Q: What is the target, and where is the site?

A: It is ClpS from Planctomycetia, an adaptor of the Clp protease system. The site spans a glutamate-rich helix and the strands and loops beside it. Every structure and outcome here is computed, and none has been checked by experiment.

Q: The target sequence is: MSTRPPFRRSTNRLNRFGGRPTSSLGRSAPRYKVILHRAHDKDLPFVVRTLRRLTHFADAEATFRMWDAYHNGRTLVLVTHLERAELYVEQFGEHGLAASVEPA

The binder is a nanobody, numbered sequentially rather than by an antibody scheme, and starts as: QVQLQESGGGLVQAGGSLRLSCAASGFTVSRYSMGWYRQAPGKEREFVAWIFHRGSTYYADSVKGRFTISRDNAKNTVYLQMNSLKPEDTAVYYCARLPRINGLYADYWGQGTQVTVSS

Folding the sequences together gives this model.
Amino acid sequence: MSTRPPFRRSTNRLNRFGGRPTSSLGRSAPRYKVILHRAHDKDLPFVVRTLRRLTHFADAEATFRMWDAYHNGRTLVLVTHLERAELYVEQFGEHGLAASVEPA
Amino acid sequence: QVQLQESGGGLVQAGGSLRLSCAASGFTVSRYSMGWYRQAPGKEREFVAWIFHRGSTYYADSVKGRFTISRDNAKNTVYLQMNSLKPEDTAVYYCARLPRINGLYADYWGQGTQVTVSS
Repeated sequence: MSTRPPFRRSTNRLNRFGGRPTSSLGRSAPRYKVILHRAHDKDLPFVVRTLRRLTHFADAEATFRMWDAYHNGRTLVLVTHLERAELYVEQFGEHGLAASVEPA
Repeated sequence: QVQLQESGGGLVQAGGSLRLSCAASGFTVSRYSMGWYRQAPGKEREFVAWIFHRGSTYYADSVKGRFTISRDNAKNTVYLQMNSLKPEDTAVYYCARLPRINGLYADYWGQGTQVTVSS
């Protein structure tokens, strides 16, 4: 039985949707991964709705991330600077979803 | 050096109340998310409550409506107000700091304070 790769790298959506990356001079900051962990106590549509609310992902992206976390235990949501990554973790936690920050 | 010192545990009758305190030193509590956890004999340590960096809170279902986590930033202290206590709340209660990296996984723990609820 074939298996799909369990993990898909997230892209920085600001770079994709008109966000302007800052130059590296004087504006470069360490990047951090926001990781969403599998939720054993929440239904899958709730996870999708929460992803869409917090990240503004389109339905397809949020659904993919939900399934990635469900099957693989974790999914990479996005990469950003530390303070924003921490905010995502807090916001996921407010919805009862476990998340973490890792260096990129 | 980061330190967390719990106090306020003790023996209480079912239906009673206790307030736990966690005095922090070596860091500013308002800059971190903080949590309470508990461990009954022979059981895994379990989540009780979080207070997030920005001040919102989240509770385990087993304590929701009975327990309140709060903080006093001037005293650099986190509290757990425990009302309507039940014998199943008997445990050692631990205060924890949640790091800026690794999110909701504690990097520092207090020594714990015993709470015993008699029936």

Each round makes one swap in the template, the best design so far. What does Ser33Tyr in the binder's CDR1 do?

A: The predicted effect is negative. A large aromatic side chain replaces a small polar one, but neither version has a reliable placement on the target, so contacts cannot explain the result.

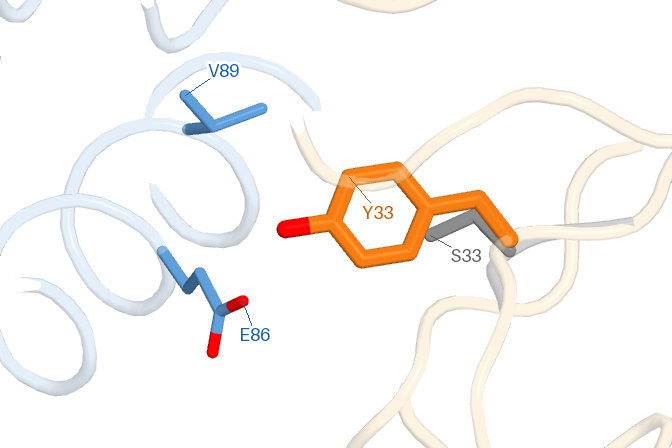
Ser33Tyr with target Glu86 and Val89, the old binder laid onto the new pose, showing the old side chain in gray, the new in orange and target residues in blue. Throughout, dashed lines are the polar contacts of just the one model drawn; the description keeps to bonds found in a majority of the models.

Q: What about Arg100Glu in CDR3?

A: Computed binding goes down. The swap turns a positive charge negative, which might suit an acidic site poorly, though the poses are too uncertain to confirm that.

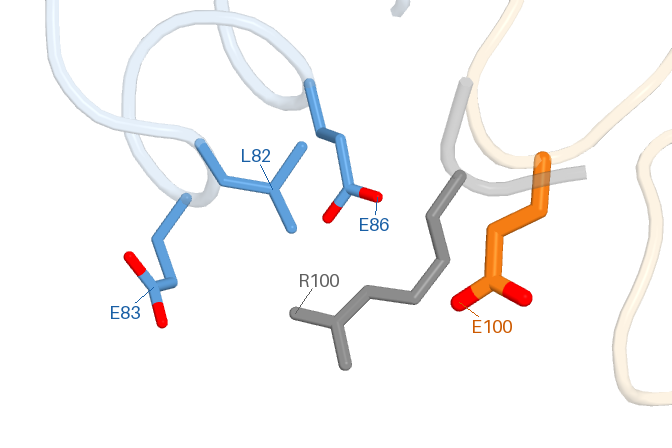
Arg100Glu with target Leu82, Glu83 and Glu86.

Q: And Ser56Arg in CDR2?

A: It is predicted to be deleterious. There is still no dependable pose to interpret, but adding a positive charge is evidently not enough to make a design suit this site.

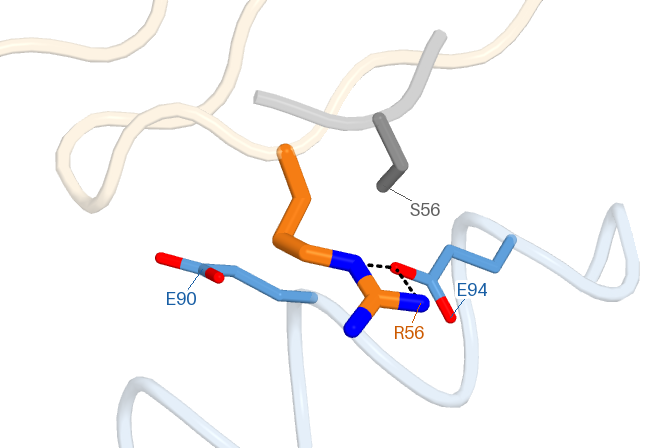
Ser56Arg with target Glu90 and Glu94.

Q: How does Arg100Asn fare?

A: Its predicted effect is negative. Asparagine stays polar while giving up arginine's charge and reach, and the binder's placement remains unresolved.

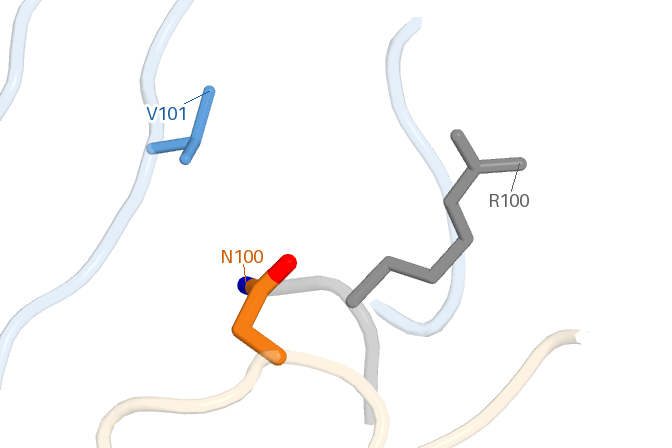
Arg100Asn with target Val101, the old binder laid onto the new pose.

Q: What happens with Asn102Arg in CDR3?

A: Computed binding falls. A short neutral amide becomes a long charged side chain, with no trustworthy contacts to show why that hurts.

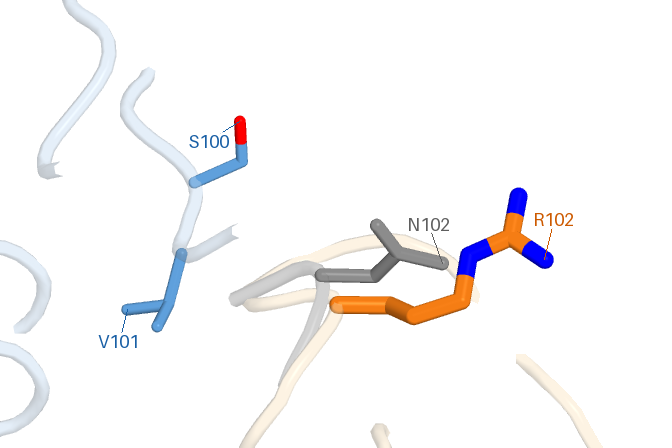
Asn102Arg with target Ser100 and Val101.

Q: And Arg100Lys?

A: It is predicted to be damaging, so the starting design remains the template. The pose is again uncertain. Since lysine keeps the charge yet loses out, as glutamate and asparagine do, arginine's reach or its flat guanidinium group may matter.

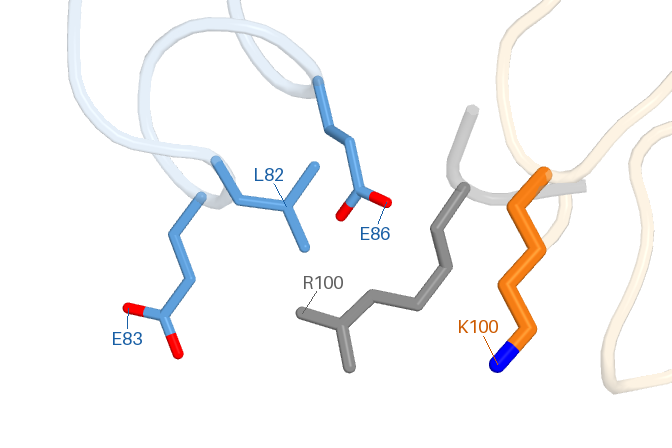
Arg100Lys with target Leu82, Glu83 and Glu86.

Q: What does Gly103Val in CDR3 do?

A: Computed binding goes up sharply, and this variant becomes the template. The binder now has a well-defined pose, with its Val103 resting against target Ala98 in a loop. Valine supplies a nonpolar surface that glycine lacks and also restricts the backbone, so both packing and a steadier CDR3 could contribute.

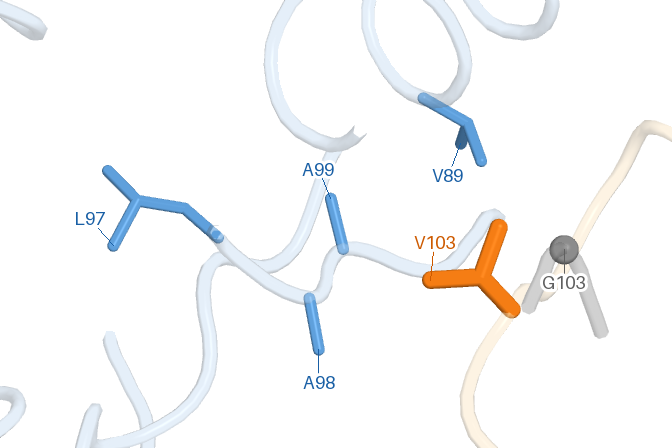
Gly103Val with target Val89, Leu97, Ala98 and Ala99, the old binder laid onto the new pose.

Q: With Val103 in place, how does Asn102Ser fare?

A: It is predicted to be beneficial and is carried forward. Both asparagine and serine lie against target Ser100 on a strand, so no new contact explains the gain. The smaller side chain may simply fit there more easily.

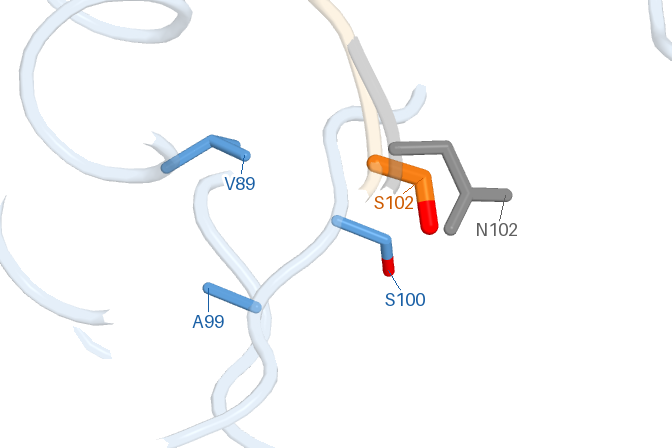
Asn102Ser with target Val89, Ala99 and Ser100, the old binder laid onto the new pose.

Q: What about its CDR3 neighbour, with Ile101Thr?

A: That is predicted to be neutral, and the template keeps isoleucine. Either residue touches target Val101 and forms a backbone-to-backbone hydrogen bond with it. That bond needs no particular side chain, and threonine shares isoleucine's beta-branched shape, which may be why its added polarity is tolerated.

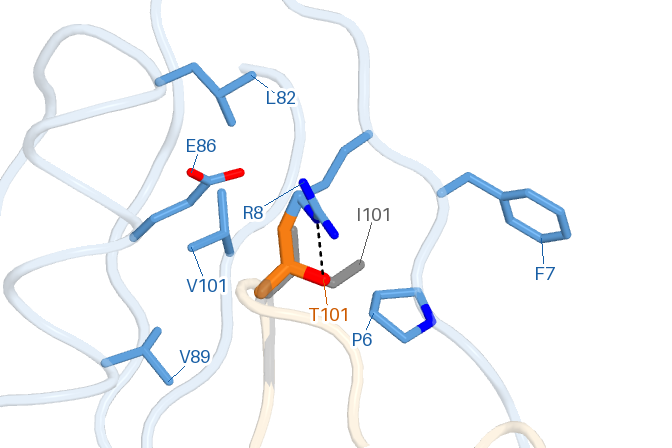
Ile101Thr with target Pro6, Phe7, Arg8, Leu82, Glu86, Val89 and Val101.

Q: And Ile101Tyr?

A: The predicted effect is negative. The backbone hydrogen bond and packing with target Val101 both survive, but the binder shifts on the target. Perhaps the bulky ring requires a less favorable arrangement than the two compact side chains do.

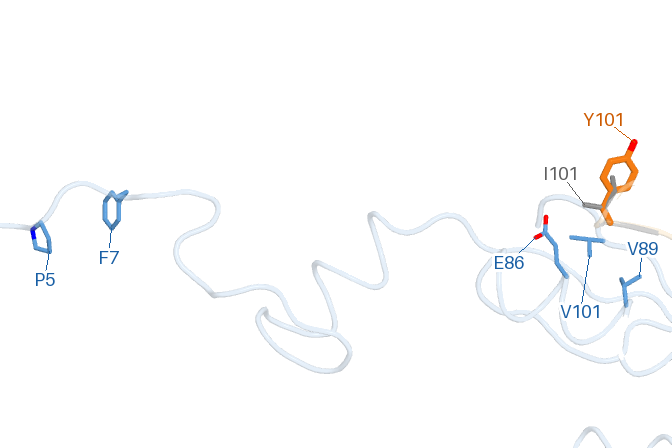
Ile101Tyr with target Pro5, Phe7, Glu86, Val89 and Val101.

Q: What does Phe52Pro in CDR2 do?

A: It is predicted to be severely damaging. The phenylalanine lies across target Glu90, Gly93 and Glu94 on the helix, whereas the proline variant can no longer be placed reliably. Glycine leaves an open patch on a helix that suits a flat ring. Proline probably forfeits that fit and may also distort CDR2.

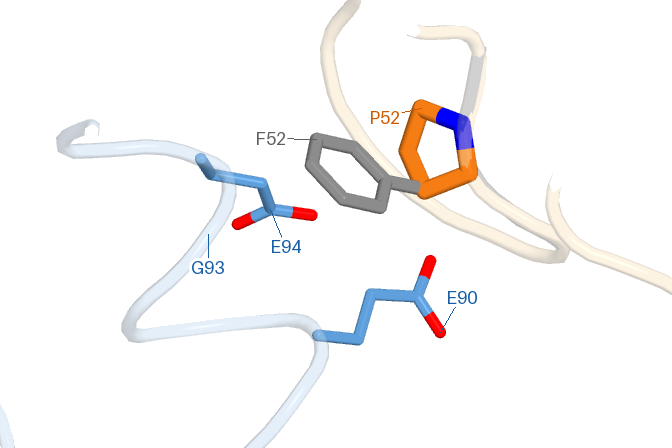
Phe52Pro with target Glu90, Gly93 and Glu94, the variant laid onto the earlier design's pose.

Q: How about Tyr58Asn, also in CDR2?

A: Computed binding goes down. Tyrosine hydrogen-bonds to target Lys42 and covers target His95 and Gly96, where the helix ends. Asparagine instead sits against target Glu94 and bonds to its backbone, while binder Lys64 comes close to target Lys42. The lost ring contacts and the meeting of two positive charges plausibly outweigh the new bond.

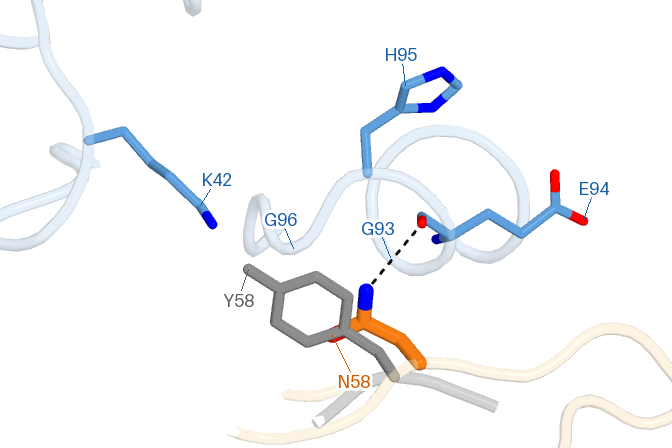
Tyr58Asn with target Lys42, Gly93, Glu94, His95 and Gly96.

Q: What comes of Tyr105Gly in CDR3?

A: It is predicted to be deleterious. Neither residue makes a consistent contact with the target, so the interface offers no direct explanation. Tyrosine may help hold a loop shape that glycine loosens.

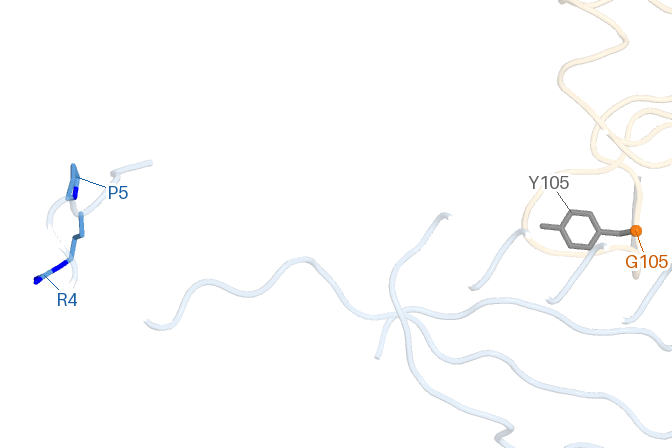
Tyr105Gly with target Arg4 and Pro5.

Q: And His53Thr in CDR2?

A: The predicted effect is positive, and Thr53 joins Ser102 and Val103 in the template. Histidine only grazes target Glu90. Threonine settles against that glutamate and hydrogen-bonds to it through both backbone and side chain. Its short reach seems to put the hydroxyl at a good distance from the carboxylate.

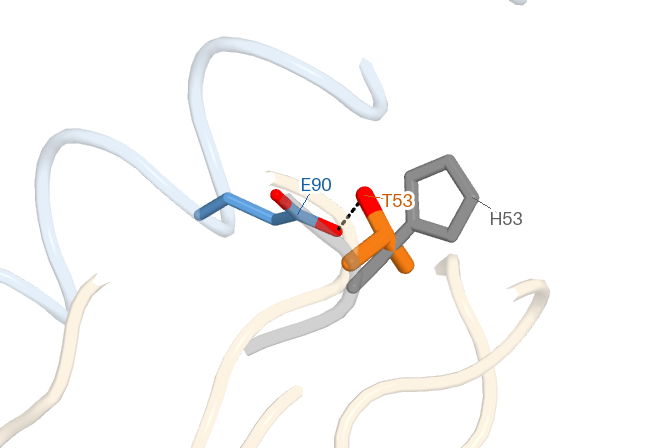
His53Thr with target Glu90.

Q: Back in CDR3, what does Ser102Gly do?

A: Computed binding drops steeply, so serine stays. Its packing against target Ser100 gives way to glancing contacts with target Val89, Ala99 and Ser100. Serine outperforms asparagine, but removing the side chain altogether probably leaves a gap and makes the loop too flexible.

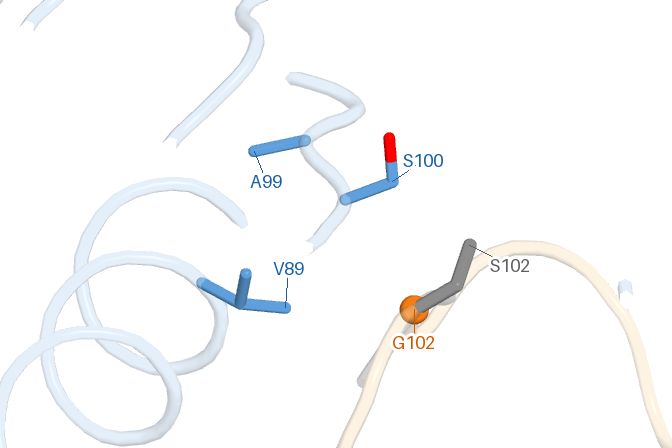
Ser102Gly with target Val89, Ala99 and Ser100.

Q: How does Tyr58Val in CDR2 fare?

A: The predicted effect is strongly negative. The hydrogen bond to target Lys42 and the contacts with target His95 and Gly96 disappear, valine leans on target Glu94, and the binder moves. Polar asparagine and nonpolar valine lose the same partners, which suggests that this position depends on tyrosine's long ring and terminal hydroxyl.

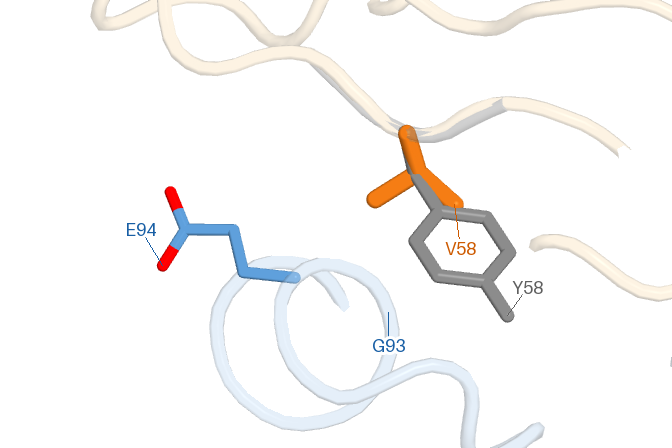
Tyr58Val with target Gly93 and Glu94, the old binder laid onto the new pose.

Q: Which design ranks highest overall?

A: The one carrying His53Thr, Asn102Ser and Gly103Val. Its computed binding is far better than the starting design's, and its interface is predicted with confidence.

Its sequence is: QVQLQESGGGLVQAGGSLRLSCAASGFTVSRYSMGWYRQAPGKEREFVAWIFTRGSTYYADSVKGRFTISRDNAKNTVYLQMNSLKPEDTAVYYCARLPRISVLYADYWGQGTQVTVSS

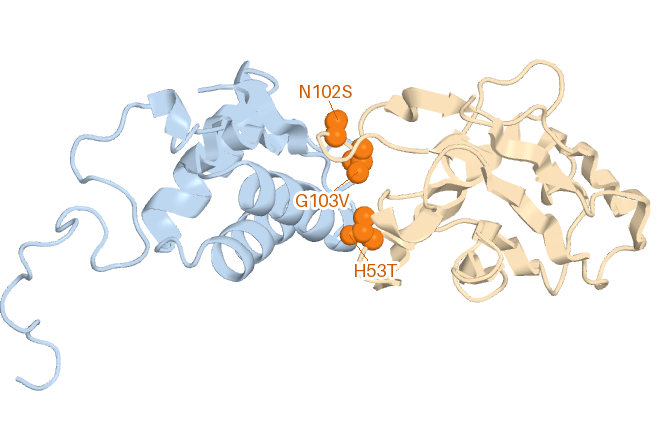
The whole final complex, with the target in pale blue, the binder in pale orange and the side chains that differ from the start as orange spheres.

Q: What does this target want from a binder?

A: The predictions favor a CDR2 that covers the helix with aromatic rings and offers its glutamates polar partners. Binder Trp50 and Phe52 lie over target Gly93, while binder Tyr58 reaches target Lys42, His95 and Gly96. Binder Thr53 hydrogen-bonds to target Glu90. Target Glu94 takes a hydrogen bond from binder Ser56 and a salt bridge from binder Arg54, which also touches target Leu87.

In CDR3, they favor arginine at 100, which forms a salt bridge with target Glu86 in the final model, followed by compact side chains. That means isoleucine or threonine at 101, where the backbone pairs with target Val101, then serine at 102 against target Ser100 and valine at 103 against target Ala98. Binder Leu104 extends the packing to target His37 and Ala98, though its role, like those of binder Trp50 and Arg54, rests on modelled contacts alone.

They disfavor giving up the rings at binder positions 52 and 58, placing a bulky ring at 101, or having glycine at 102, 103 or 105. Large side chains at 33, 56 and 102 and replacements for Arg100 also rank lower, although those comparisons come from designs without a reliable pose.